# Side-chain swaps in a minibinder against ribosomal protein L15

Target, from 50S ribosomal protein L15 of the Terrabacteria group: MVNVADLAEKFPNGGTATVADIVAAGLVRKNQPVKVLGNGDLSVKLDVTANKFSKSAAEKIQAAGGSTTEA

Starting minibinder, 91 residues: NELRRFRRELRRVVRTTRRLKRLVGKVSDRDIHSDFRTLLIAVRNIRRRIRAARAKGKPSKKDLEEIRQLVRVALRFQRRIRKALIALANA

Structure prediction before any mutation:
């Protein structure tokens, strides 16, 4: 599982975070499902693709101007 | 015409956000403060997109929908913060 704070740390300049990018950043192991949770803060625009998003995570990503896509 | 409505709505959102800022400043709850920071980010992004849309003169349907969605996000966070403040006061 991955929190928005972890995404903010690993993708400090924003952009796109695919499942592959999240695995490459070391936040989850390869071949494990990625669920994004809403703990912490995210202030950069990030277009995130993951298997699941909590409601809080999706809202925080959207507030920062980004997008969520379920894979 | 739609941008005029969004500008009025933004003014209301900002007014409510200022009132919430004073209340949030009186508590130390980490989740409430995190939600308030997210609210400020949403307000900043609404302002930016309205400004960009005004500069275009003829904003697209997508431009307007993005503004609408950000306004909905800001209003949701205001309600969540308000509910959390009430819950904290009743604890």
């Amino acid at each position: 599982m991955v929190n928005v704070a972890d995404l903010a740390e690993k993708f400090p300049n924003g952009g796109t975070a695919t499942v592959a990018d999240i695995v490459a950043a070391g936040l989850v192991r390869k071949n494990q499902p990625v669920k994004v949770l809403g703990n912490g803060d995210l202030s950069v625009k990030l277009d995130v693709t993951a298997n699941k998003f909590s409601k809080s995570a999706a809202e925080k990503i959207q507030a920062a101007g980004g997008s969520t896509t379920e894979a | 015409n739609e941008l005029r409505r969004f500008r009025r709505e933004l003014r209301r959102v900002v007014r409510t956000t200022r009132r919430l800022k004073r209340l949030v400043g009186k508590v130390s709850d980490r989740d409430i403060h995190s939600d308030f920071r997210t609210l400020l980010i949403a307000v900043r992004n609404i302002r930016r997109r309205i400004r960009a849309a005004r500069a275009k003169g003829k904003p697209s349907k997508k431009d307007l929908e993005e503004i609408r969605q950000l306004v909905r996000v800001a209003l949701r966070f205001q309600r969540r913060i308000r509910k959390a403040l009430i819950a904290l006061a009743n604890a």

The target site combined helical residues (Lys55, Ser56, Glu59, Lys60, Gln62, Ala63 and Ala64) with loop residues (Asn39 through Ser43, and Gly65). The binder met it with helix 2, using positions 34 to 45, and helix 3, using positions 70 to 80. All structures and binding effects here came from computation, not measurement. Every swap is in the binder, and each round began from the running best, initially the starting design.

## Round 1: p.Ser34Ile + p.Asp35Glu + p.Arg37His

Ser34 hydrogen-bonded to target Lys60, Arg37 formed a salt bridge with target Asp41, and Asp35 had no stable partner. Against the running best, the variant lost on predicted affinity. His37 hydrogen-bonded to target Glu59, Ile34 only grazed it, and Glu35 stayed free. Losing the original polar pairings, along with Ile41's packing on target Ala64, probably outweighed the new bond.

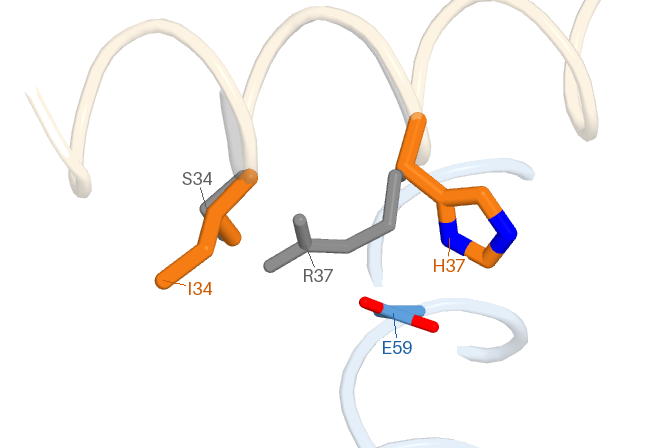
p.Ser34Ile + p.Arg37His near target Glu59, the old binder overlaid on the new pose, with old side chains gray, new ones orange and target residues blue. Throughout, dashed lines are the polar contacts of just the one model drawn; the description keeps to bonds found in a majority of the models.

## Round 2: p.Ser34Arg + p.Thr38Tyr + p.Asn45Ile

Ser34 and Thr38 touched target Lys60, while Asn45 bonded to the backbone of target Ala63 and rested on Ala64. After these swaps, the binder showed a large predicted loss in affinity. No reliable pose emerged. Arginine beside a lysine, a bulky ring and a lost hydrogen bond were all possible causes.

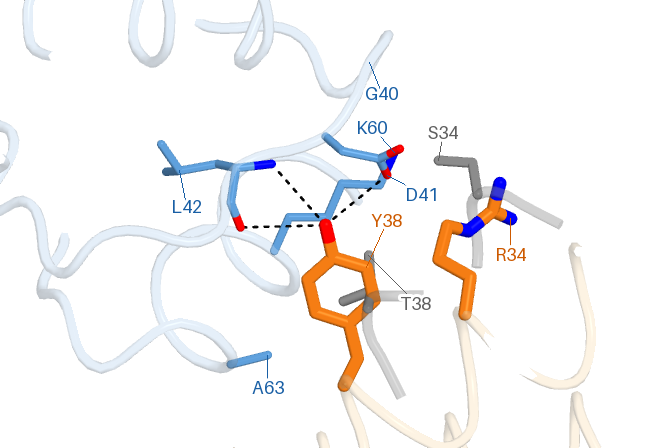
p.Thr38Tyr + p.Ser34Arg with target Gly40, Asp41, Lys60 and Ala63.

## Round 3: p.Ser34Ala + p.Arg37Ile + p.Val73Pro

Ser34 and Arg37 paired with target Lys60 and Asp41 respectively, and Val73 lay against target Ala63. With this set, modelled binding got much worse, and the binder could not be placed confidently. Both polar groups were gone, and proline may have distorted helix 3.

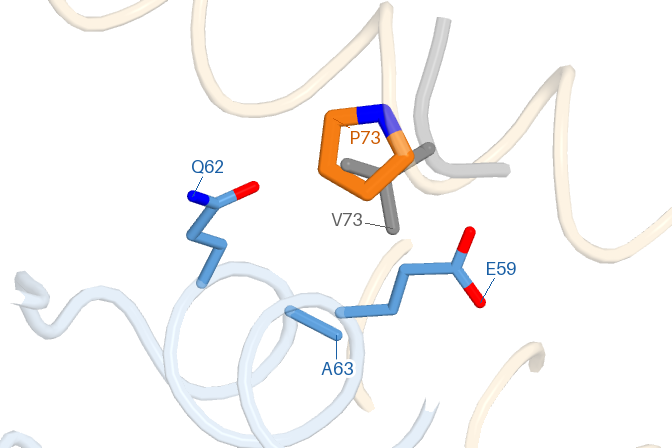
p.Val73Pro with target Glu59, Gln62 and Ala63.

## Round 4: p.Ile41Ala + p.Asn45Arg + p.Arg49Tyr

Ile41 covered target Ser43 and Ala64, Asn45 held the target Ala63 backbone, and Arg49 brushed target Gly65. Upon these swaps, the complex was predicted to form far less readily. Its geometry was uncertain, but alanine plausibly left a gap while arginine crowded the target backbone.

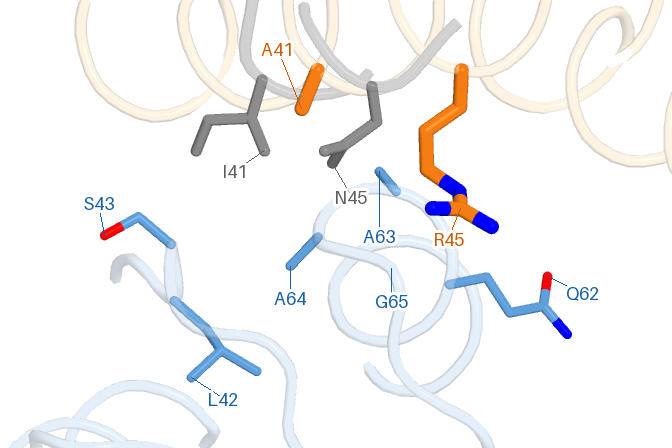
p.Asn45Arg + p.Ile41Ala with target Ser43, Ala63, Ala64 and Gly65.

## Round 5: p.Lys26Leu + p.Ala42Val + p.Arg80Ser

Ala42 sat against target Ala63, Arg80 formed a salt bridge with target Glu59, and Lys26 made no lasting contact. The variant's computed interaction lost a great deal of strength, leaving no dependable pose. Branching at a snug position and removing a charge pair may both have contributed.

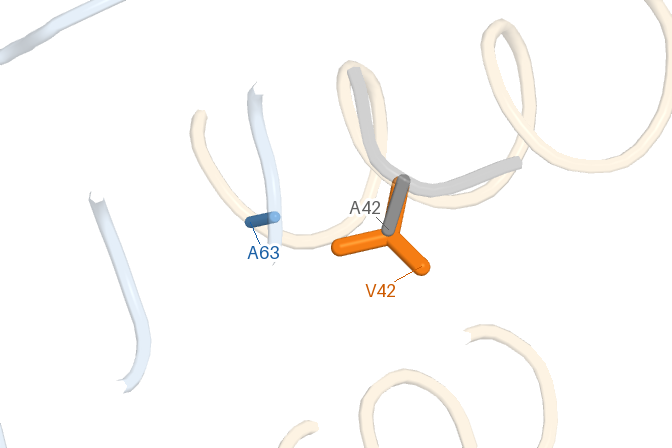
p.Ala42Val with target Ala63.

## Round 6: p.Ala42Trp + p.Asn45Phe + p.Leu70Met

All three original residues touched target Ala63. Against the running best, the variant lost on predicted affinity. The binder shifted: Trp42 packed on target Glu59 and bonded to its backbone, Phe45 lay on target Ala63, and Met70 came away. Ser34 and Asp35 gained contacts, but Ile41 and Val73 lost their packing, suggesting that the rings displaced the helices.

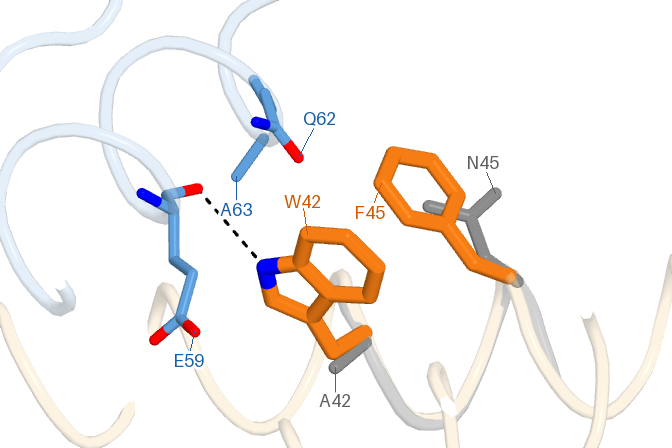
p.Asn45Phe + p.Ala42Trp with target Glu59, Gln62 and Ala63, the old binder overlaid on the new pose.

## Round 7: p.Gly25Pro + p.Thr38Ser + p.Gln78His

Only Thr38 touched the target, at Lys60. After these swaps, the binder showed approximate parity in predicted affinity with the running best, which was retained. Ser38 skimmed target Lys60 and Ala63, and the other two made no stable contact. Threonine's methyl group seemed dispensable.

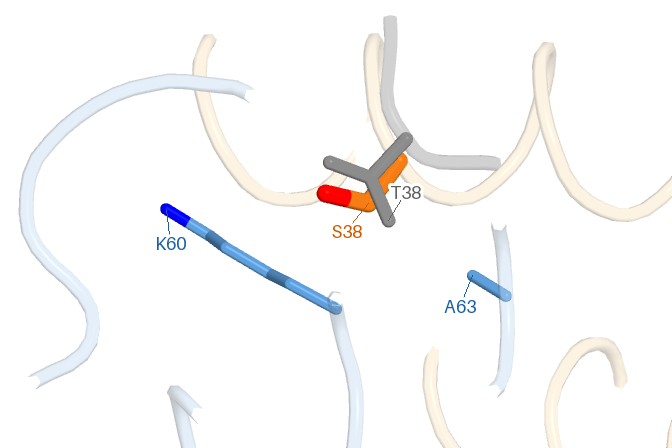
p.Thr38Ser with target Lys60 and Ala63.

## Round 8: p.Ser34Thr + p.Thr38Ile + p.Asn45Glu

Ser34 and Thr38 met target Lys60, and Asn45 bonded to the target Ala63 backbone. Here, modelled binding got much worse, with no trustworthy pose. Glutamate normally cannot donate a hydrogen bond to a backbone carbonyl, and the added bulk near target Lys60 may also have hurt.

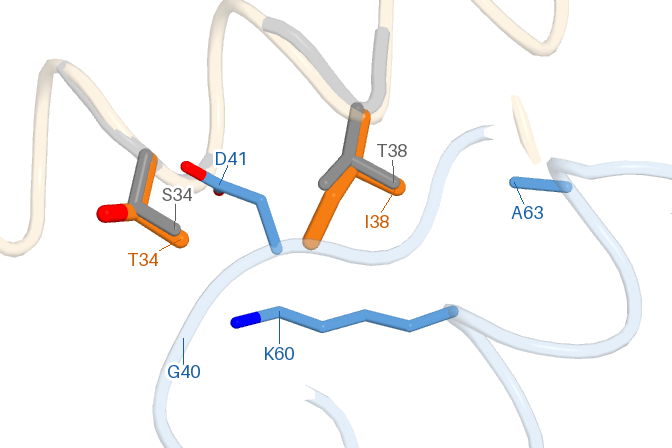
p.Thr38Ile + p.Ser34Thr overlaid on the earlier pose, with target Gly40, Asp41, Lys60 and Ala63.

## Round 9: p.Arg37Tyr + p.Ile41Val + p.Phe77Tyr

Arg37 paired with target Asp41, Ile41 covered target Ser43 and Ala64, and Phe77 lay on target Glu59. Upon these swaps, the complex was predicted to form about as readily, and the running best stood. Tyr37 packed on target Asp41 and Ser43, Val41 kept isoleucine's partners, and Tyr77 added a hydrogen bond to target Glu59. These contacts may have offset the missing salt bridge.

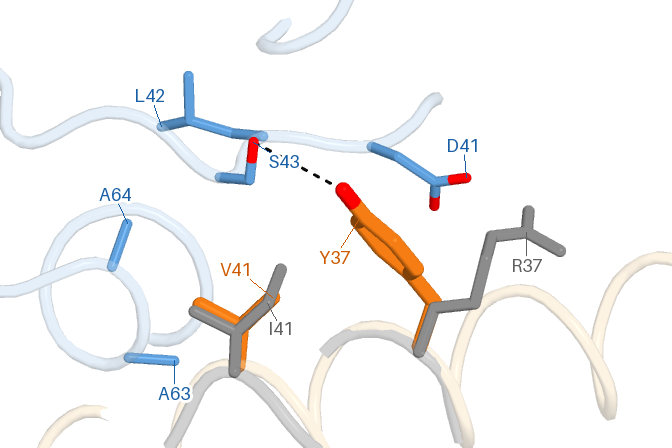
p.Ile41Val + p.Arg37Tyr with target Asp41, Ser43 and Ala64.

## Round 10: p.Phe77Lys

Phe77 rested its ring on target Glu59. The variant's computed interaction lost strength against the running best, although Lys77 formed a salt bridge with that glutamate. An exposed charge pair, costly to strip of water, was probably worth less than aromatic packing.

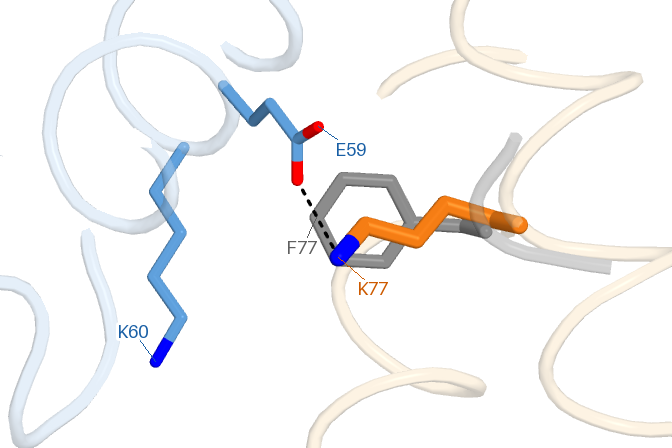
p.Phe77Lys with target Glu59 and Lys60.

## Round 11: p.Asn45Ser

Asn45 bonded to the target Ala63 backbone and leaned on Ala64. Against the running best, the variant won on predicted affinity and was carried forward. Ser45 bonded to the backbones of both alanines, so a short donor seemed well suited to capping the end of the target helix.

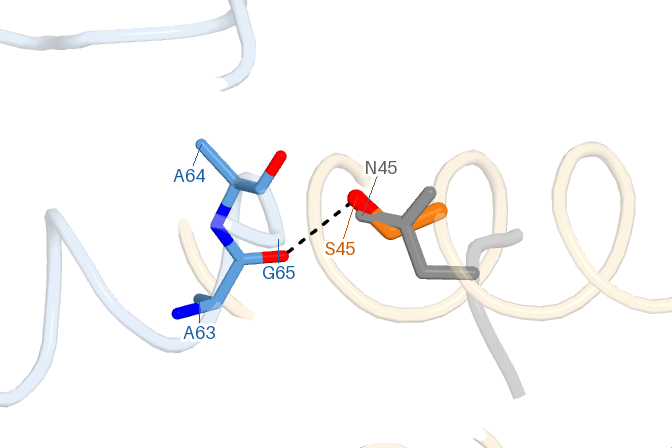
p.Asn45Ser with target Ala63, Ala64 and Gly65.

## Round 12: p.Ser34Leu + p.Arg48Leu + p.Arg49His

In the running best, Ser34 grazed target Lys60 and Arg48 grazed target Ser43 and Ala64. Arg49 bonded to the target Gly65 backbone, close to the like-charged target Lys45. After these swaps, the binder showed a large predicted loss in affinity. Neither leucine engaged, and His49 lost the backbone bond, though Arg44 gained one to target Ser43. These modest changes did not explain so large a drop.

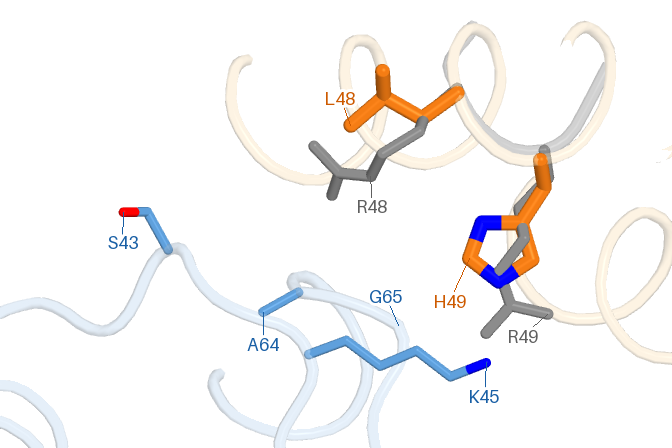
p.Arg49His + p.Arg48Leu with target Ser43, Lys45, Ala64 and Gly65.

## Round 13: p.Arg37Glu + p.Phe77Leu + p.Arg80Lys

Arg37 paired with target Asp41. Phe77 and Arg80 met target Glu59, with Arg80 also near target Lys55. With this set, modelled binding got much worse, and no pose was convincing. Glu37 probably repelled target Asp41, while the other swaps may have loosened the hold on target Glu59.

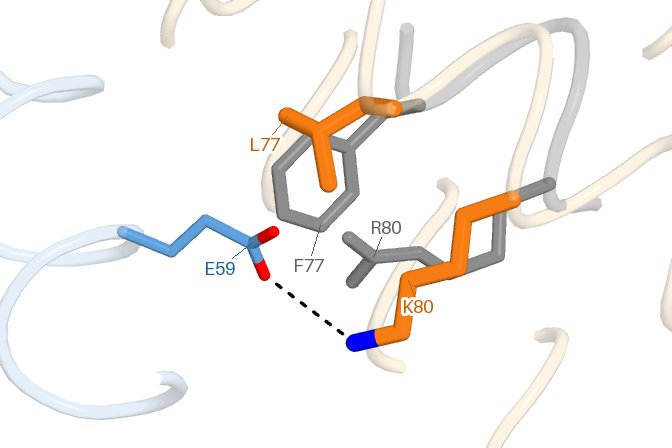
p.Arg80Lys + p.Phe77Leu with target Glu59.

## Round 14: p.Glu9Gln + p.Ser45Asn + p.Arg76Ser

Glu9 had no stable partner, Ser45 bonded to the target Ala63 and Ala64 backbones, and Arg76 brushed target Glu59. Upon these swaps, the complex was predicted to form more readily, and the variant became the running best.

Gln9 stayed free, the restored Asn45 kept both backbone bonds, and Ser76 hydrogen-bonded to target Glu59. Ser34 gained bonds to target Asp41, Lys60 and the Gly40 backbone. Arg49 no longer sat near target Lys45, while Arg80 lost its salt bridge. The binder may have seated more closely, but no single swap could be credited.

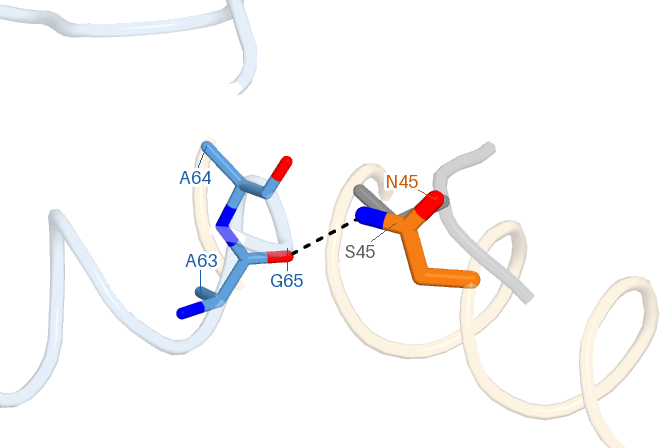
p.Ser45Asn with target Ala63, Ala64 and Gly65.

## Round 15: p.Leu70Tyr

Leu70 packed against target Ala63. The variant's computed interaction lost much of its strength. Tyr70 lay on target Gly65 instead, while Gln69 left target Gln62 and Arg80 lost its bond to target Ser56. The ring probably fitted poorly over the alanine and unsettled helix 3.

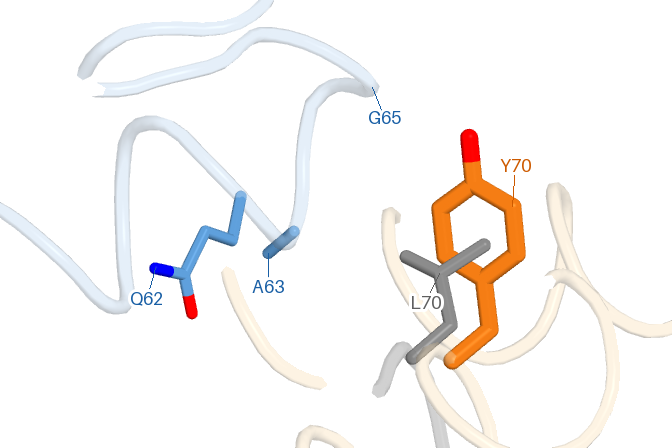
p.Leu70Tyr with target Gln62, Ala63 and Gly65.

## Round 16: p.Ala42Leu + p.Asn45Leu + p.Arg80Lys

Ala42 touched target Ala63, Asn45 bonded to the target Ala63 and Ala64 backbones, and Arg80 bonded to target Ser56. Against the running best, the variant lost heavily on predicted affinity, and its placement was unresolved. Crowding at 42 and the missing donor at 45 were plausible causes.

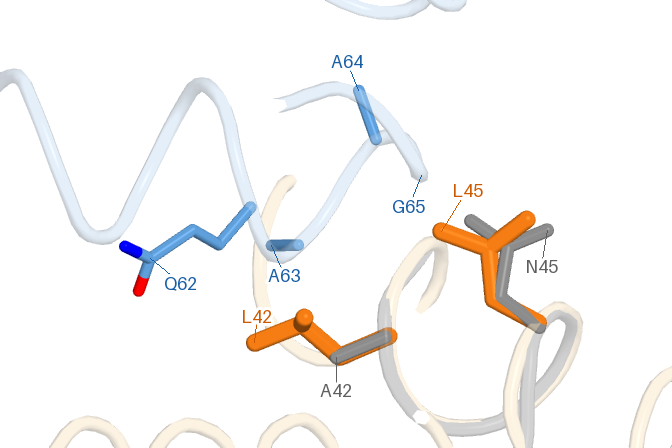
p.Asn45Leu + p.Ala42Leu overlaid on the earlier pose, with target Gln62, Ala63, Ala64 and Gly65.

## Round 17: p.Ser28Thr

Ser28 sat in a binder loop without a target partner. After the swap, the binder showed approximate parity in predicted affinity, and the running best was kept. Thr28 also stayed clear of the target, which probably explained the tie.

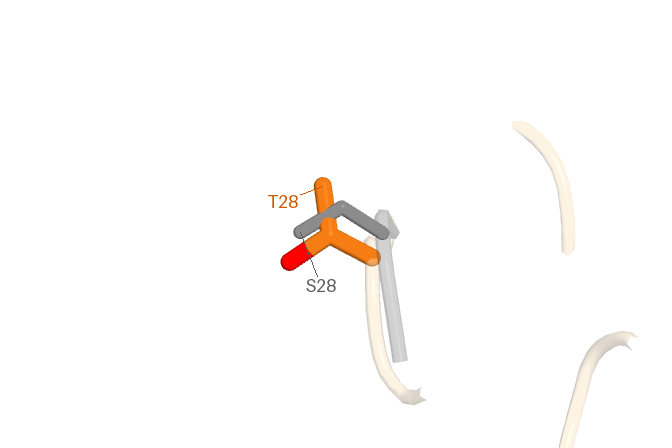
p.Ser28Thr, with no target residue near enough to draw.

## Round 18: p.Ala42Val + p.Asp63Glu + p.Gln69Arg

Ala42 touched target Ala63, Gln69 lay on target Gln62, and the binder's Asp63 was free. Here, modelled binding got worse. Val42 and Arg69 kept those partners, Glu63 stayed free, and Arg80 packed on target Ser56 and regained its salt bridge. However, Ile41 left target Ala64 and Leu70 left target Ala63, perhaps because valine propped the surfaces apart.

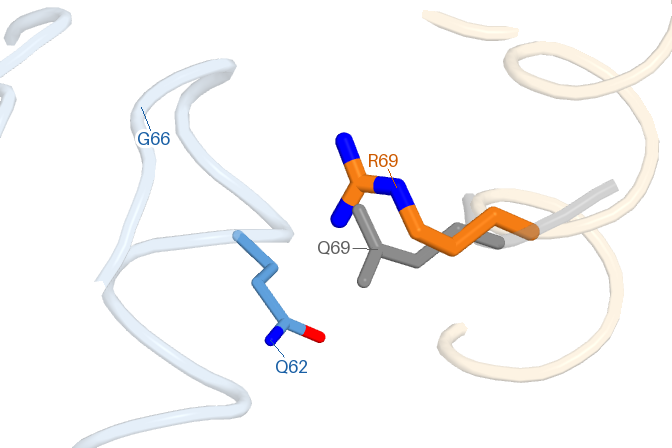
p.Gln69Arg with target Gln62 and Gly66.

## Round 19: p.Thr38Ser + p.Arg48Glu + p.Gln69Leu

Thr38 touched target Lys60, Gln69 lay on target Gln62, and Arg48 now had no stable contact. Upon these swaps, the complex was predicted to form more readily, and all three were kept.

Ser38 skimmed target Lys60 and Ala63, Glu48 stayed free, and Leu69 packed on target Gln62. Arg80 traded its bond to target Ser56 for packing there and a salt bridge with target Glu59. Leucine's nonpolar surface or the binder's reduced positive charge may have helped, though neither was tested alone.

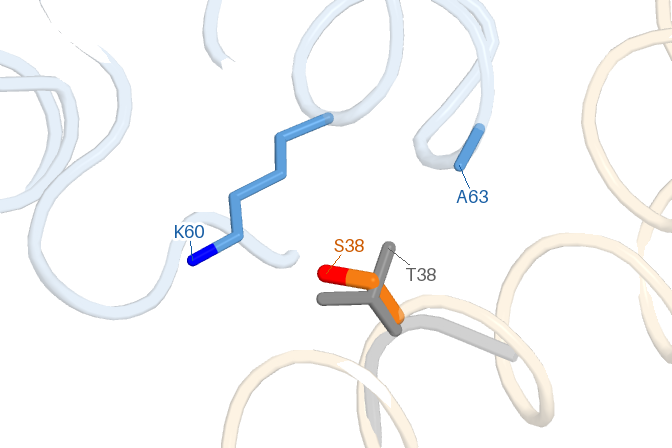
p.Thr38Ser with target Lys60 and Ala63.

## The resulting design

The overall best came from round 19: NELRRFRRQLRRVVRTTRRLKRLVGKVSDRDIHSDFRSLLIAVRNIRERIRAARAKGKPSKKDLEEIRLLVRVALSFQRRIRKALIALANA

It differed from the start by p.Glu9Gln + p.Thr38Ser + p.Arg48Glu + p.Gln69Leu + p.Arg76Ser. Its predicted binding was far better, and its interface was modelled with confidence.

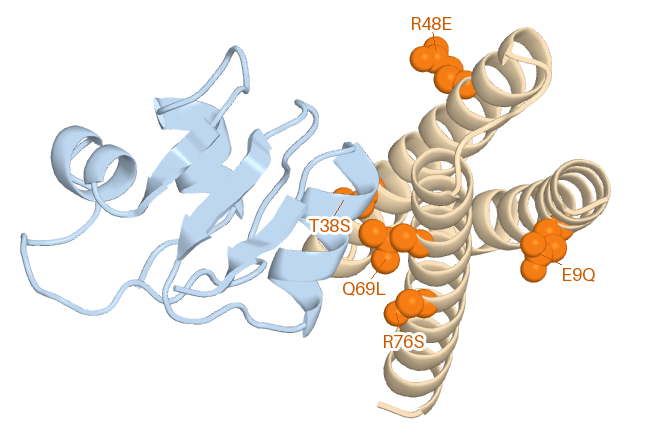
The whole final complex, with the target pale blue, the binder pale orange and side chains that differ from the start as orange spheres.

## What this target wants from a binder

The predictions favored close nonpolar packing around target Ala63 and Ala64, supplied by Ile41, Ala42, Leu70 and Val73, with Leu69 on target Gln62. Position 45 did best with a short hydrogen-bond donor, serine or asparagine, facing the target backbone.

Polar contacts flanked this patch. Ser34 bonded to target Gly40, Asp41 and Lys60, Asp35 paired with target Lys60, and Arg37 paired with target Asp41. Small serine suited position 38. Around target Glu59, the predictions favored Ser76, an aromatic ring at 77 and Arg80. The combination of Tyr37, Val41 and Tyr77 was tolerated.

The clearest things to avoid, each tested alone, were lysine at 77 and tyrosine at 70. Every variant that replaced Ser34 or Arg80, enlarged Ala42, or put a hydrophobic or charged residue at 45 also had weaker predicted binding, although those swaps always came in combination.